What changes a nanobody's predicted binding to HypA, one candidate at a time

The target is hydrogenase maturation factor HypA from an unclassified Candidatus Omnitrophota (the sequence may be one domain of it).

Target sequence: MHELSIVISLMDQIEDVARVNKLVKIDEIQLETGVLRQVIPEVMQEAFESVKLNTICENAVLTILEVPALVVCNKCKSQFEPAIDDFLCKNCNLADVKTLKGNEIILKAIIGDK

Starting nanobody, numbered straight along the chain rather than by an antibody scheme: QVQLQESGGGLVQAGGSLRLSCAASGGTFSIYAMGWFRQAPGKEREFVAASRWGGSRTYYADSVRGRFTISRDNAKNTVYLEMNSLKPEDTAVYYCAASQNLGLQPKEEDDYQFWGQGTQVTVSS

A model of the two together, with the target as the first chain:
Amino acid sequence: MHELSIVISLMDQIEDVARVNKLVKIDEIQLETGVLRQVIPEVMQEAFESVKLNTICENAVLTILEVPALVVCNKCKSQFEPAIDDFLCKNCNLADVKTLKGNEIILKAIIGDK
Amino acid sequence: QVQLQESGGGLVQAGGSLRLSCAASGGTFSIYAMGWFRQAPGKEREFVAASRWGGSRTYYADSVRGRFTISRDNAKNTVYLEMNSLKPEDTAVYYCAASQNLGLQPKEEDDYQFWGQGTQVTVSS
Repeated sequence: MHELSIVISLMDQIEDVARVNKLVKIDEIQLETGVLRQVIPEVMQEAFESVKLNTICENAVLTILEVPALVVCNKCKSQFEPAIDDFLCKNCNLADVKTLKGNEIILKAIIGDK
Repeated sequence: QVQLQESGGGLVQAGGSLRLSCAASGGTFSIYAMGWFRQAPGKEREFVAASRWGGSRTYYADSVRGRFTISRDNAKNTVYLEMNSLKPEDTAVYYCAASQNLGLQPKEEDDYQFWGQGTQVTVSS
């Protein structure tokens, strides 16, 4: 499951950060998810609720903010927000673009107790 | 958000050693993966080394493995690159980079959101 794999990676990263900061309990985790990853927030929340049990995240809240994509046309260099299925540059009438934002999942913050 | 400033570059003879520092300000340093990249004149920027969150996992380009060591001091919000057995081929501008990406591919420069200004390292024969 796509969302479960993301949550497993998140837990691995949280363990590393918690160890360095000597956190014994995590209260909140804030993620930004790029729209091009097509993550279903409800599925990701369900996966997190299952994976967090018997960990330092057992009582943590996962907060997910979806962020829009941004692309740049390789020809005219204009930047625009594409639709999921429409990357056409309106100036050039070409879909020759580079993605600047929208494929990433960003760990924005981890909030916890020492 | 996070701002990065490299220091410690300079001129050194082949076989010598140099230590680069990258000071981070703004944001929470411990949630960033940190990387070093370099760019020689006329070449594309290339990966050198990276340290995952908390410093538990490190990665090196094959050309520097065994000679360079990345380390971090989370109390000082600083990442270091210890460069030993330097070669003329190591001459480049060295850049510090930071990423918040979950599932970072450490050698992929597009995965890093924040970049320093660079510091010149020149290795003479």

All structures and binding effects below were computed, not measured; they are plausible, but they remain predictions.

The first candidate carried R52->Y/G54->P/N101->R. It was less likely to bind, by the model, so the starting nanobody stayed as the working design. In that design R52, in CDR2, formed a salt bridge with the target's D12, while G54 lay near V20 and N101, in CDR3, brushed Q13, E104, I105 and I106. The model found no pose it trusted for the triple mutant, so the new contacts can't be read. Losing the charge pairing at D12 may have hurt, but nothing here separates the three mutations.

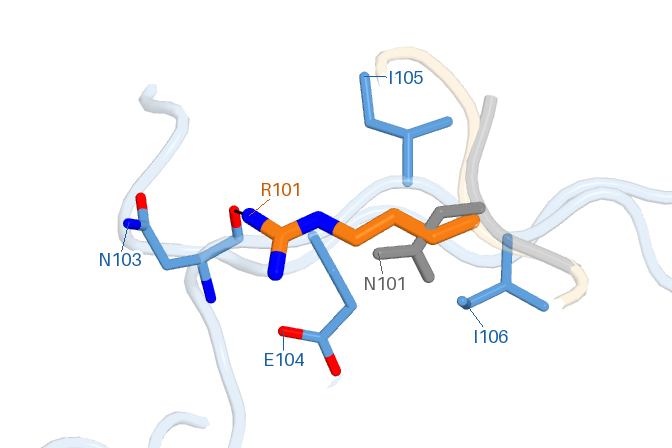
Close-up of N101->R, with the old side chain in gray, the new one in orange and the target's N103, E104, I105 and I106 in blue. Here and below, any dashes link polar atoms that lie close in one sampled model; some don't hold up in repeat predictions, and the text doesn't count them.

Next came I31->L/R52->L/S56->R. This combination brought a predicted gain and became the working design. In CDR1, I31 had rested against the target's V17; L31 kept that contact and added L107. In CDR2, L52 gave up the salt bridge to D12 and only grazed D16, but R56 made a new one with D12 and lay against D16, despite sitting close to the like-charged R19. S56 had offered just a hydrogen bond to D16. The likely reason is that positive charge was kept beside two acids while greasy contact grew, though the three mutations can't be credited separately.

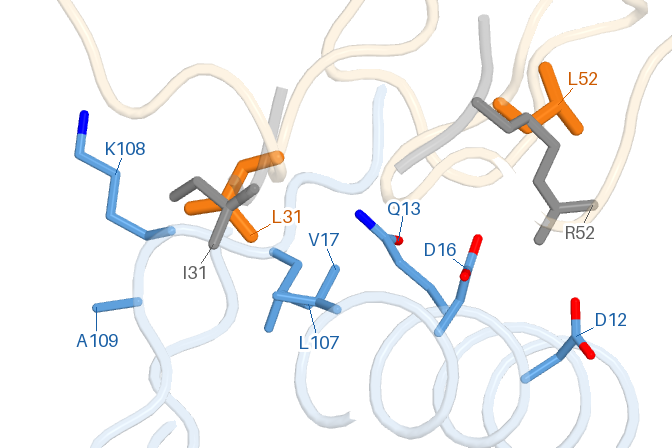
Close-up of I31->L and R52->L, with the target's D12, Q13, D16, V17, L107, K108 and A109.

S30->Y/G55->E/R57->Y was tried on top of that. It was predicted to be strongly harmful and was dropped. S30, in CDR1, had hydrogen-bonded to the target's N21; in CDR2, the backbone of G55 had bonded to D16, and R57 had held a salt bridge with D12. No trustworthy pose came back for the mutant. Adding a negative charge and removing a positive one opposite D12 and D16 probably works against attraction, but the share of each mutation is unknown.

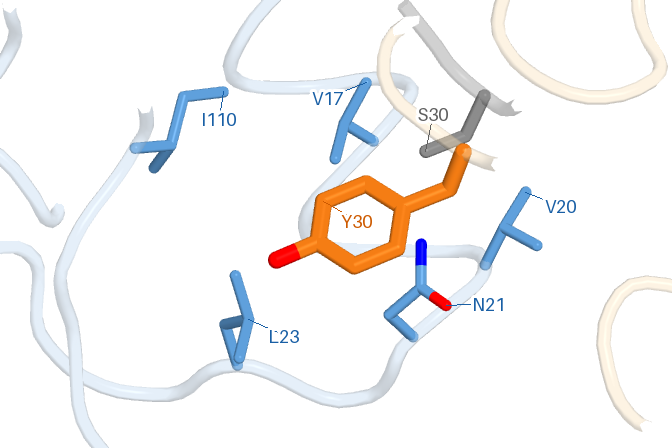
Close-up of S30->Y, with the target's V17, V20, N21, L23 and I110.

Then T28->I, in CDR1. By the model this candidate was more likely to bind, and it became the working design. Neither T28 nor I28 had a lasting contact with the target, and the one recorded change elsewhere was a loss: the R56 side chain's hydrogen bond to the backbone of D12. The contacts therefore don't explain the gain. Any benefit might be indirect, through the nanobody itself, but that is a guess.

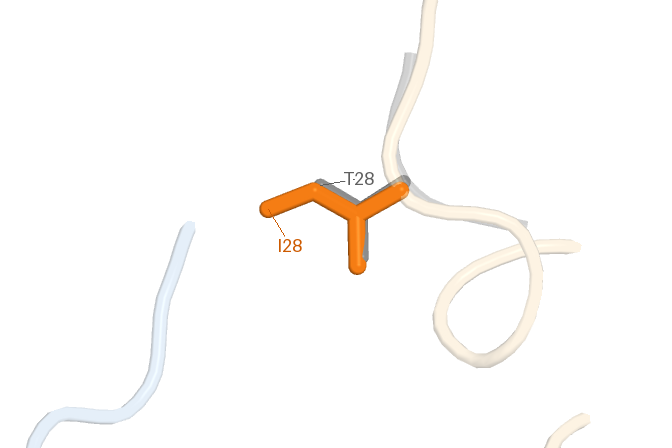
Close-up of T28->I; no target residue is close enough to be drawn.

With position 30 changed alone, the candidate was S30->I. A large predicted loss followed, and the mutation was not kept. The serine's hydrogen bond to N21, on a target helix, is something isoleucine's side chain cannot make. The model did not settle on a reliable pose, so what I30 would touch instead is unclear. The likely problem is a greasy side chain replacing a polar one beside a polar asparagine.

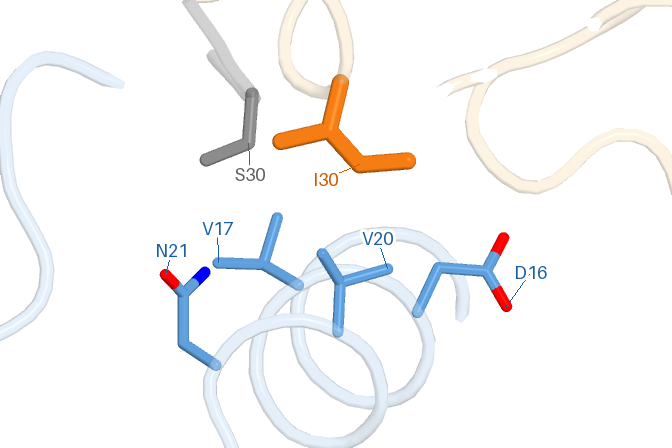
Close-up of S30->I, with the target's D16, V17, V20 and N21.

W53->H changed the CDR2 tryptophan. It was predicted to diminish binding severely, and the working design kept W53. That tryptophan had lain against the target's Q13. Histidine is also aromatic, but it is smaller and more polar, so it probably covers less of that surface. With no dependable pose for the mutant, this rests on the lost contact alone.

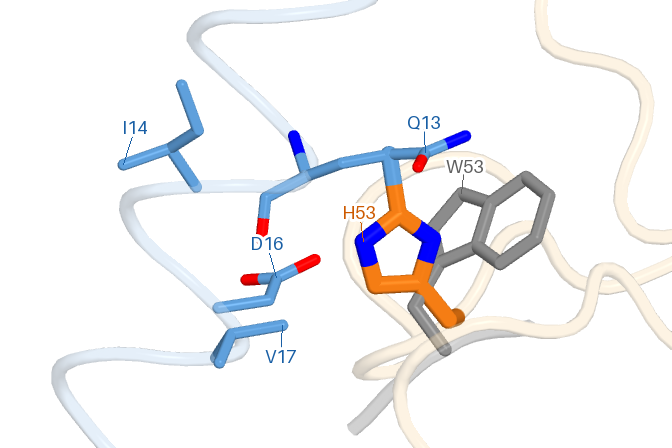
Close-up of W53->H, with the target's Q13, I14, D16 and V17.

G55->L put a side chain where CDR2 had none. The result was a predicted loss, and G55 stayed. The glycine's backbone hydrogen bond to D16 vanished, and L55 found no stable partner on the target. The whole pose shifted: S30 lost N21 and leaned on D16 instead, L31 lost L107 but gained a backbone bond to Q13, W53 reached D12, and R56 lost its backbone bond to D16. The added bulk probably kept the loop from sitting as it had.

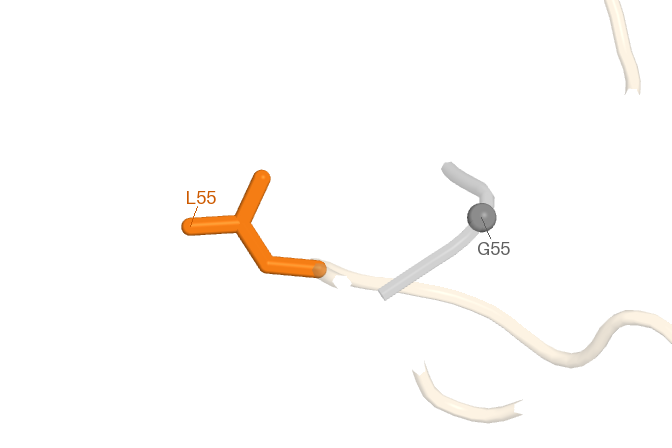
Close-up of G55->L, with the old binder laid onto the new pose; no target residue is close enough to be drawn.

Position 30 came up again with S30->R. This was predicted to be very harmful, and S30 was retained. Arginine can form hydrogen bonds, so polarity alone was evidently not enough to replace the serine that bonded to N21. It is also long and charged, which may suit this spot poorly, though the model gave no pose firm enough to show where it would go.

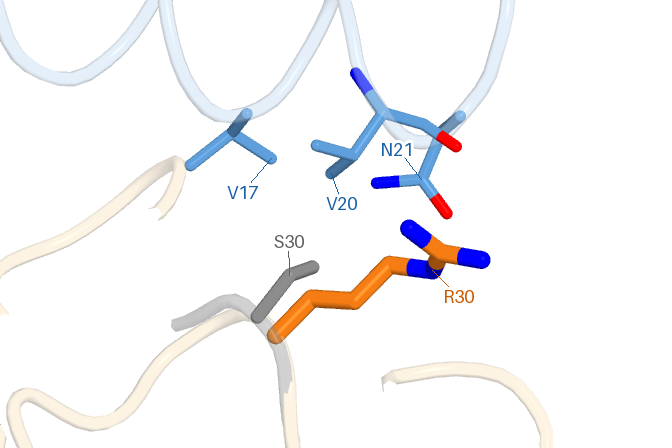
Close-up of S30->R, with the variant laid onto the earlier design's pose and the target's V17, V20 and N21.

L31->S made the neighboring CDR1 residue small and polar. The model expected far weaker binding, and L31 was kept. Leucine had touched both V17 and L107, two greasy target residues. Serine offers them very little, which is a reasonable explanation for the loss, although the mutant's pose was too uncertain to inspect.

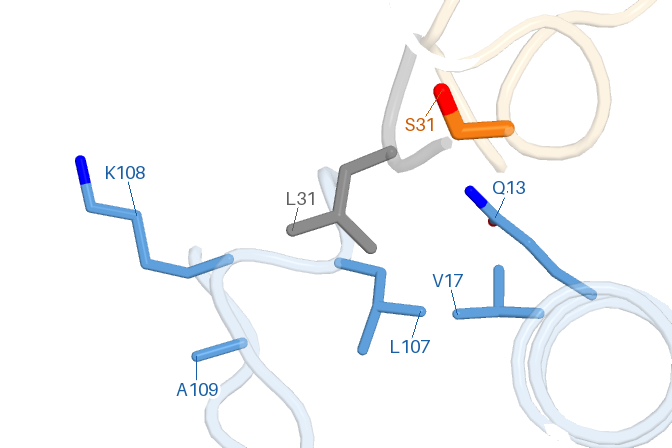
Close-up of L31->S, with the target's Q13, V17, L107, K108 and A109.

Q113->K, late in CDR3, was the next candidate. It was predicted to boost binding and joined the working design. Q113 had no lasting contact with the target, whereas K113 came just within reach of L100 and E104. A positive charge near the negative E104 is a plausible source of the gain, but the contact was slight, so that reading is tentative.

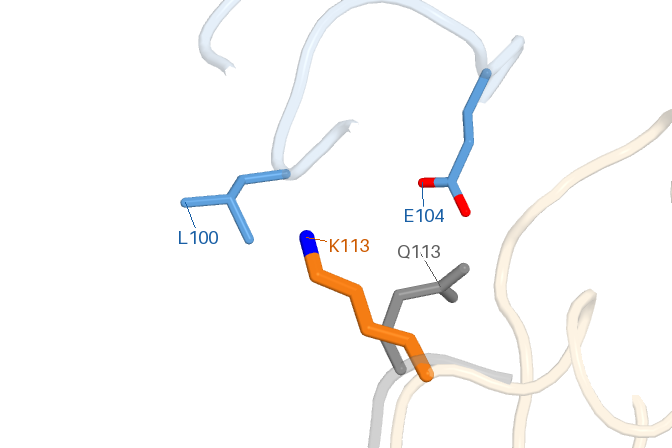
Close-up of Q113->K, with the target's L100 and E104.

S30->A kept position 30 small but removed its hydroxyl. Binding was predicted to be weaker, and the serine remained. A30 rested against D16 and V17, but the bond to N21 was gone. The pose moved too: W53 gained S9 and D12 and L31 gained a backbone bond to Q13, while L31 lost L107 and the backbones of G55 and R56 lost D16. Since alanine is no bulkier than serine, the missing hydrogen bond is the likeliest cause.

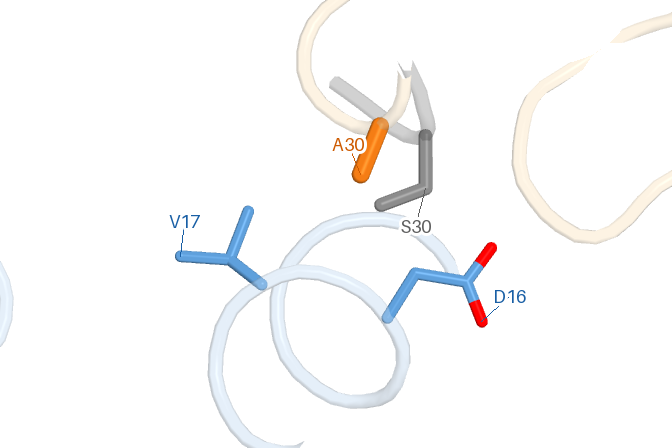
Close-up of S30->A, with the old binder laid onto the new pose and the target's D16 and V17.

G103->D, in CDR3, was predicted to be harmless: neither a gain nor a loss, so the working design did not change. The glycine had only skimmed the target's R37 and I105, while D103 formed a salt bridge with R37. Opposite charges met, yet no predicted benefit came of it. Perhaps the pairing costs about as much as it returns, but the contacts don't settle that.

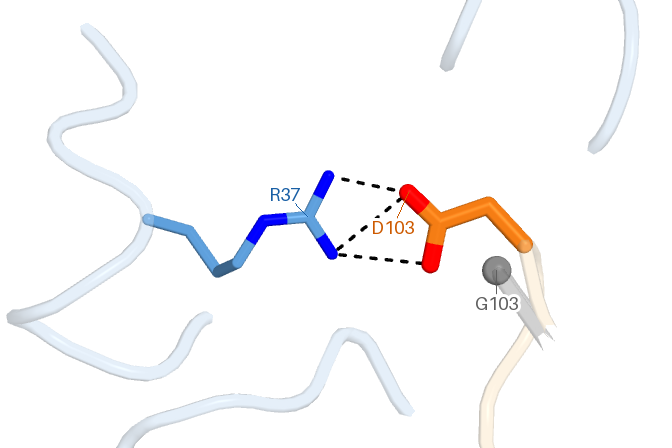
Close-up of G103->D, with the target's R37.

S30->V was another greasy replacement in CDR1. A large predicted loss resulted, and S30 was kept. This time there was a pose to examine: V30 lay against V17, but the hydrogen bond to N21 was lost and L31 no longer touched V17. In effect, one greasy contact seems to have displaced another while the polar one disappeared.

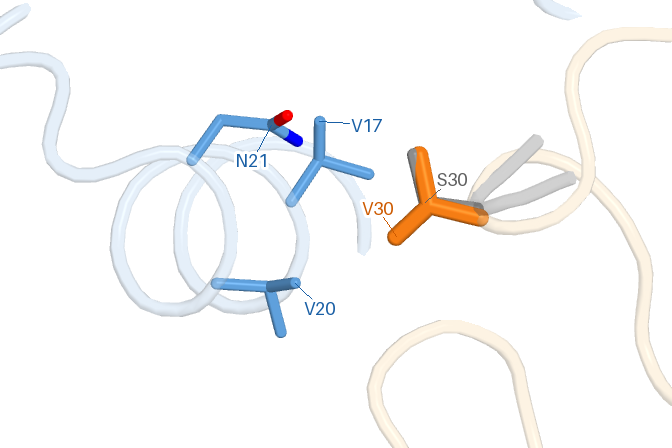
Close-up of S30->V, with the target's V17, V20 and N21.

S30->R/L31->G/G54->D altered CDR1 and CDR2 together. It was far less likely to bind, by the model, and was not carried forward. The starting points were S30's bond to N21, L31's contacts with V17 and L107, and a backbone hydrogen bond from G54 to D16. No credible pose emerged. An aspartate near D16 adds like charge, and glycine strips away the leucine's greasy surface, but the mutations can't be ranked against each other.

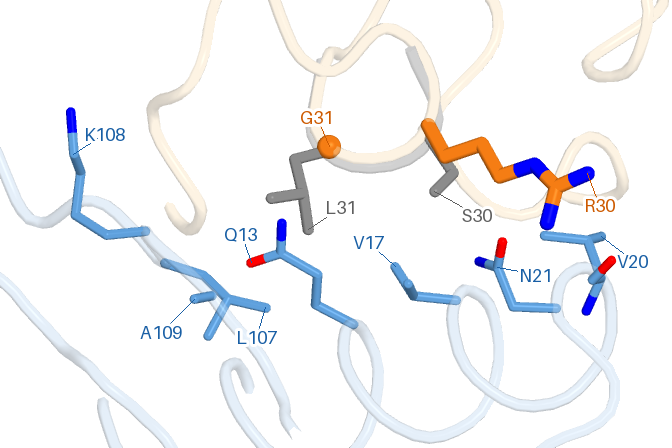
Close-up of L31->G and S30->R, with the variant laid onto the earlier design's pose and the target's Q13, V17, V20, N21, L107, K108 and A109.

L52->H tested CDR2 where leucine had merely grazed D16. It was predicted to be badly harmful, and L52 stayed. H52 had no stable contact of its own, and the damage appeared next door: G55 and R56 lost their backbone hydrogen bonds to D16, and R56 no longer lay against it. Position 52 may matter mainly by supporting its neighbors, with the more polar histidine doing that less well.

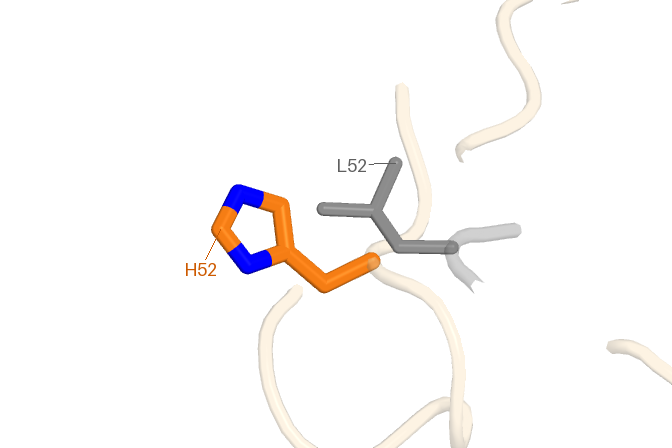
Close-up of L52->H; no target residue is close enough to be drawn.

G55->F placed a large aromatic in CDR2. The predicted loss was large, and the glycine was kept. F55 made no lasting contact, and the backbone bonds from G55 and R56 to D16 were gone. In a shifted pose, S30 lost N21 and L31 traded L107 for Q13, while W53 picked up S9. As with leucine at this position, bulk probably disturbs the loop.

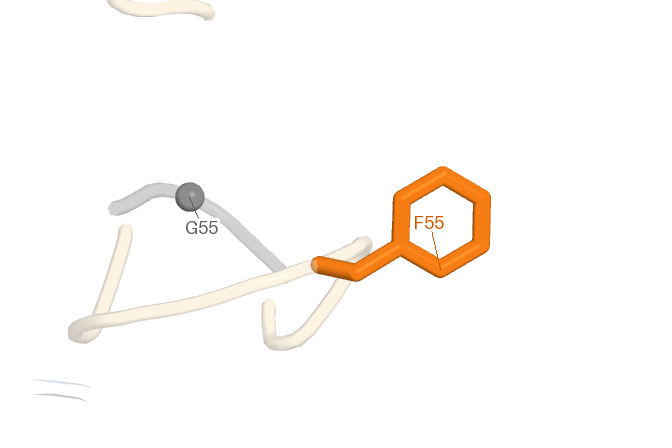
Close-up of G55->F, with the old binder laid onto the new pose; no target residue is close enough to be drawn.

L31->H/L102->T/K113->R spanned CDR1 and CDR3. It was predicted to diminish binding sharply, and none of it was retained. Yet the contacts looked rich: H31 kept V17 and bonded to the backbone of L107, R113 formed a salt bridge with E104, and T102 gained a hydrogen bond to Q13 while still touching S9, L10 and I105. The contacts don't explain the result. Two leucines' worth of greasy surface was given up, which may outweigh the polar gains, but the mutations weren't separated.

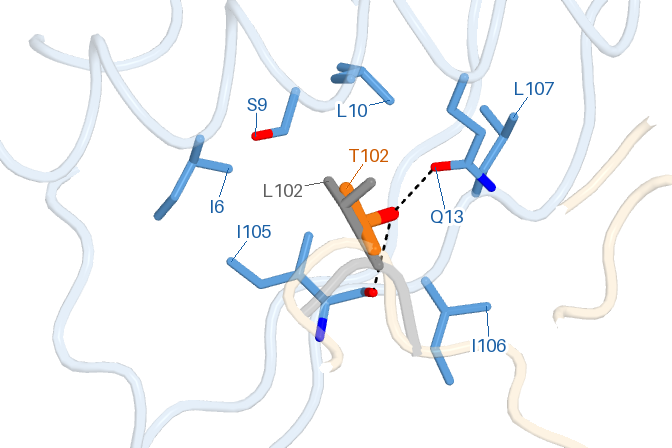
Close-up of L102->T, with the target's I6, S9, L10, Q13, I105, I106 and L107.

L31->I swapped one greasy side chain for another of the same size. The model predicted a large loss, and L31 stayed in the working design. I31 still touched V17 and L107, just as leucine had, so the listed contacts give no reason. A difference in fit between the two shapes is possible, but unproven.

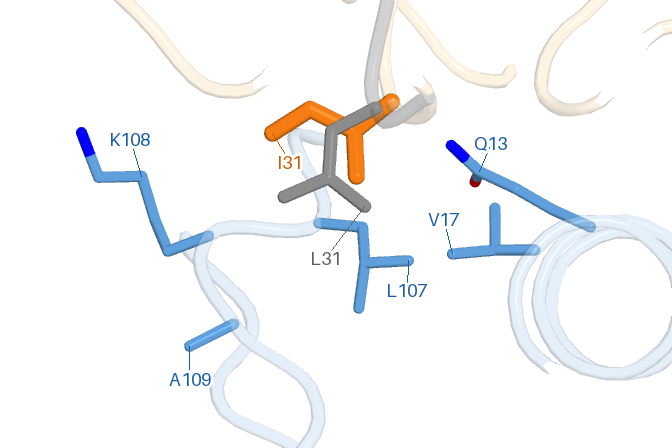
Close-up of L31->I, with the target's Q13, V17, L107, K108 and A109.

The overall best is therefore the design with T28->I/I31->L/R52->L/S56->R/Q113->K, which is predicted to bind far better than the starting nanobody.

Final sequence: QVQLQESGGGLVQAGGSLRLSCAASGGIFSLYAMGWFRQAPGKEREFVAASLWGGRRTYYADSVRGRFTISRDNAKNTVYLEMNSLKPEDTAVYYCAASQNLGLQPKEEDDYKFWGQGTQVTVSS

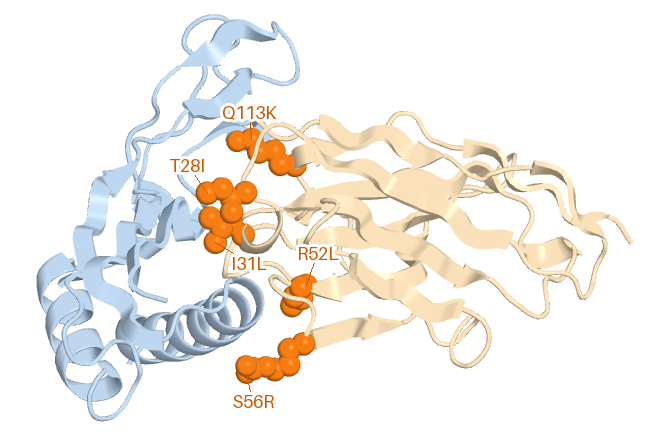
The whole final complex, with the target in pale blue, the binder in pale orange and the side chains that differ from the start as orange spheres.

What do the predictions favor against this target? At position 30, keep the small, polar serine that bonds to N21: alanine, valine, isoleucine and arginine each lost when tried alone. At 31, keep leucine against V17 and L107; serine and even isoleucine fell far behind. At 53, the broad tryptophan over Q13 beat histidine. Position 55 favors glycine, whose backbone meets D16, since leucine and phenylalanine both cost binding. At 52, leucine is preferred to histidine, despite touching the target so little.

Near the acids D12 and D16, the final design has R56 against D16 and R57 in a salt bridge with D12. Positive charge looks suitable there, but both positions were changed only in combinations, so that lesson is softer. The same caution covers G54, N101 and L102, although L102 does sit among S9, L10, Q13 and I105 in the final model. Lysine at 113, near E104, was helpful on its own; whether arginine would serve as well is unresolved. Isoleucine at 28 also helped, for reasons the contacts don't show.

Things to avoid are bulk at G55, greasy or long charged side chains at S30, and polar replacements for L31. A new contact is no guarantee either: the added salt bridge to R37 changed nothing in the predictions.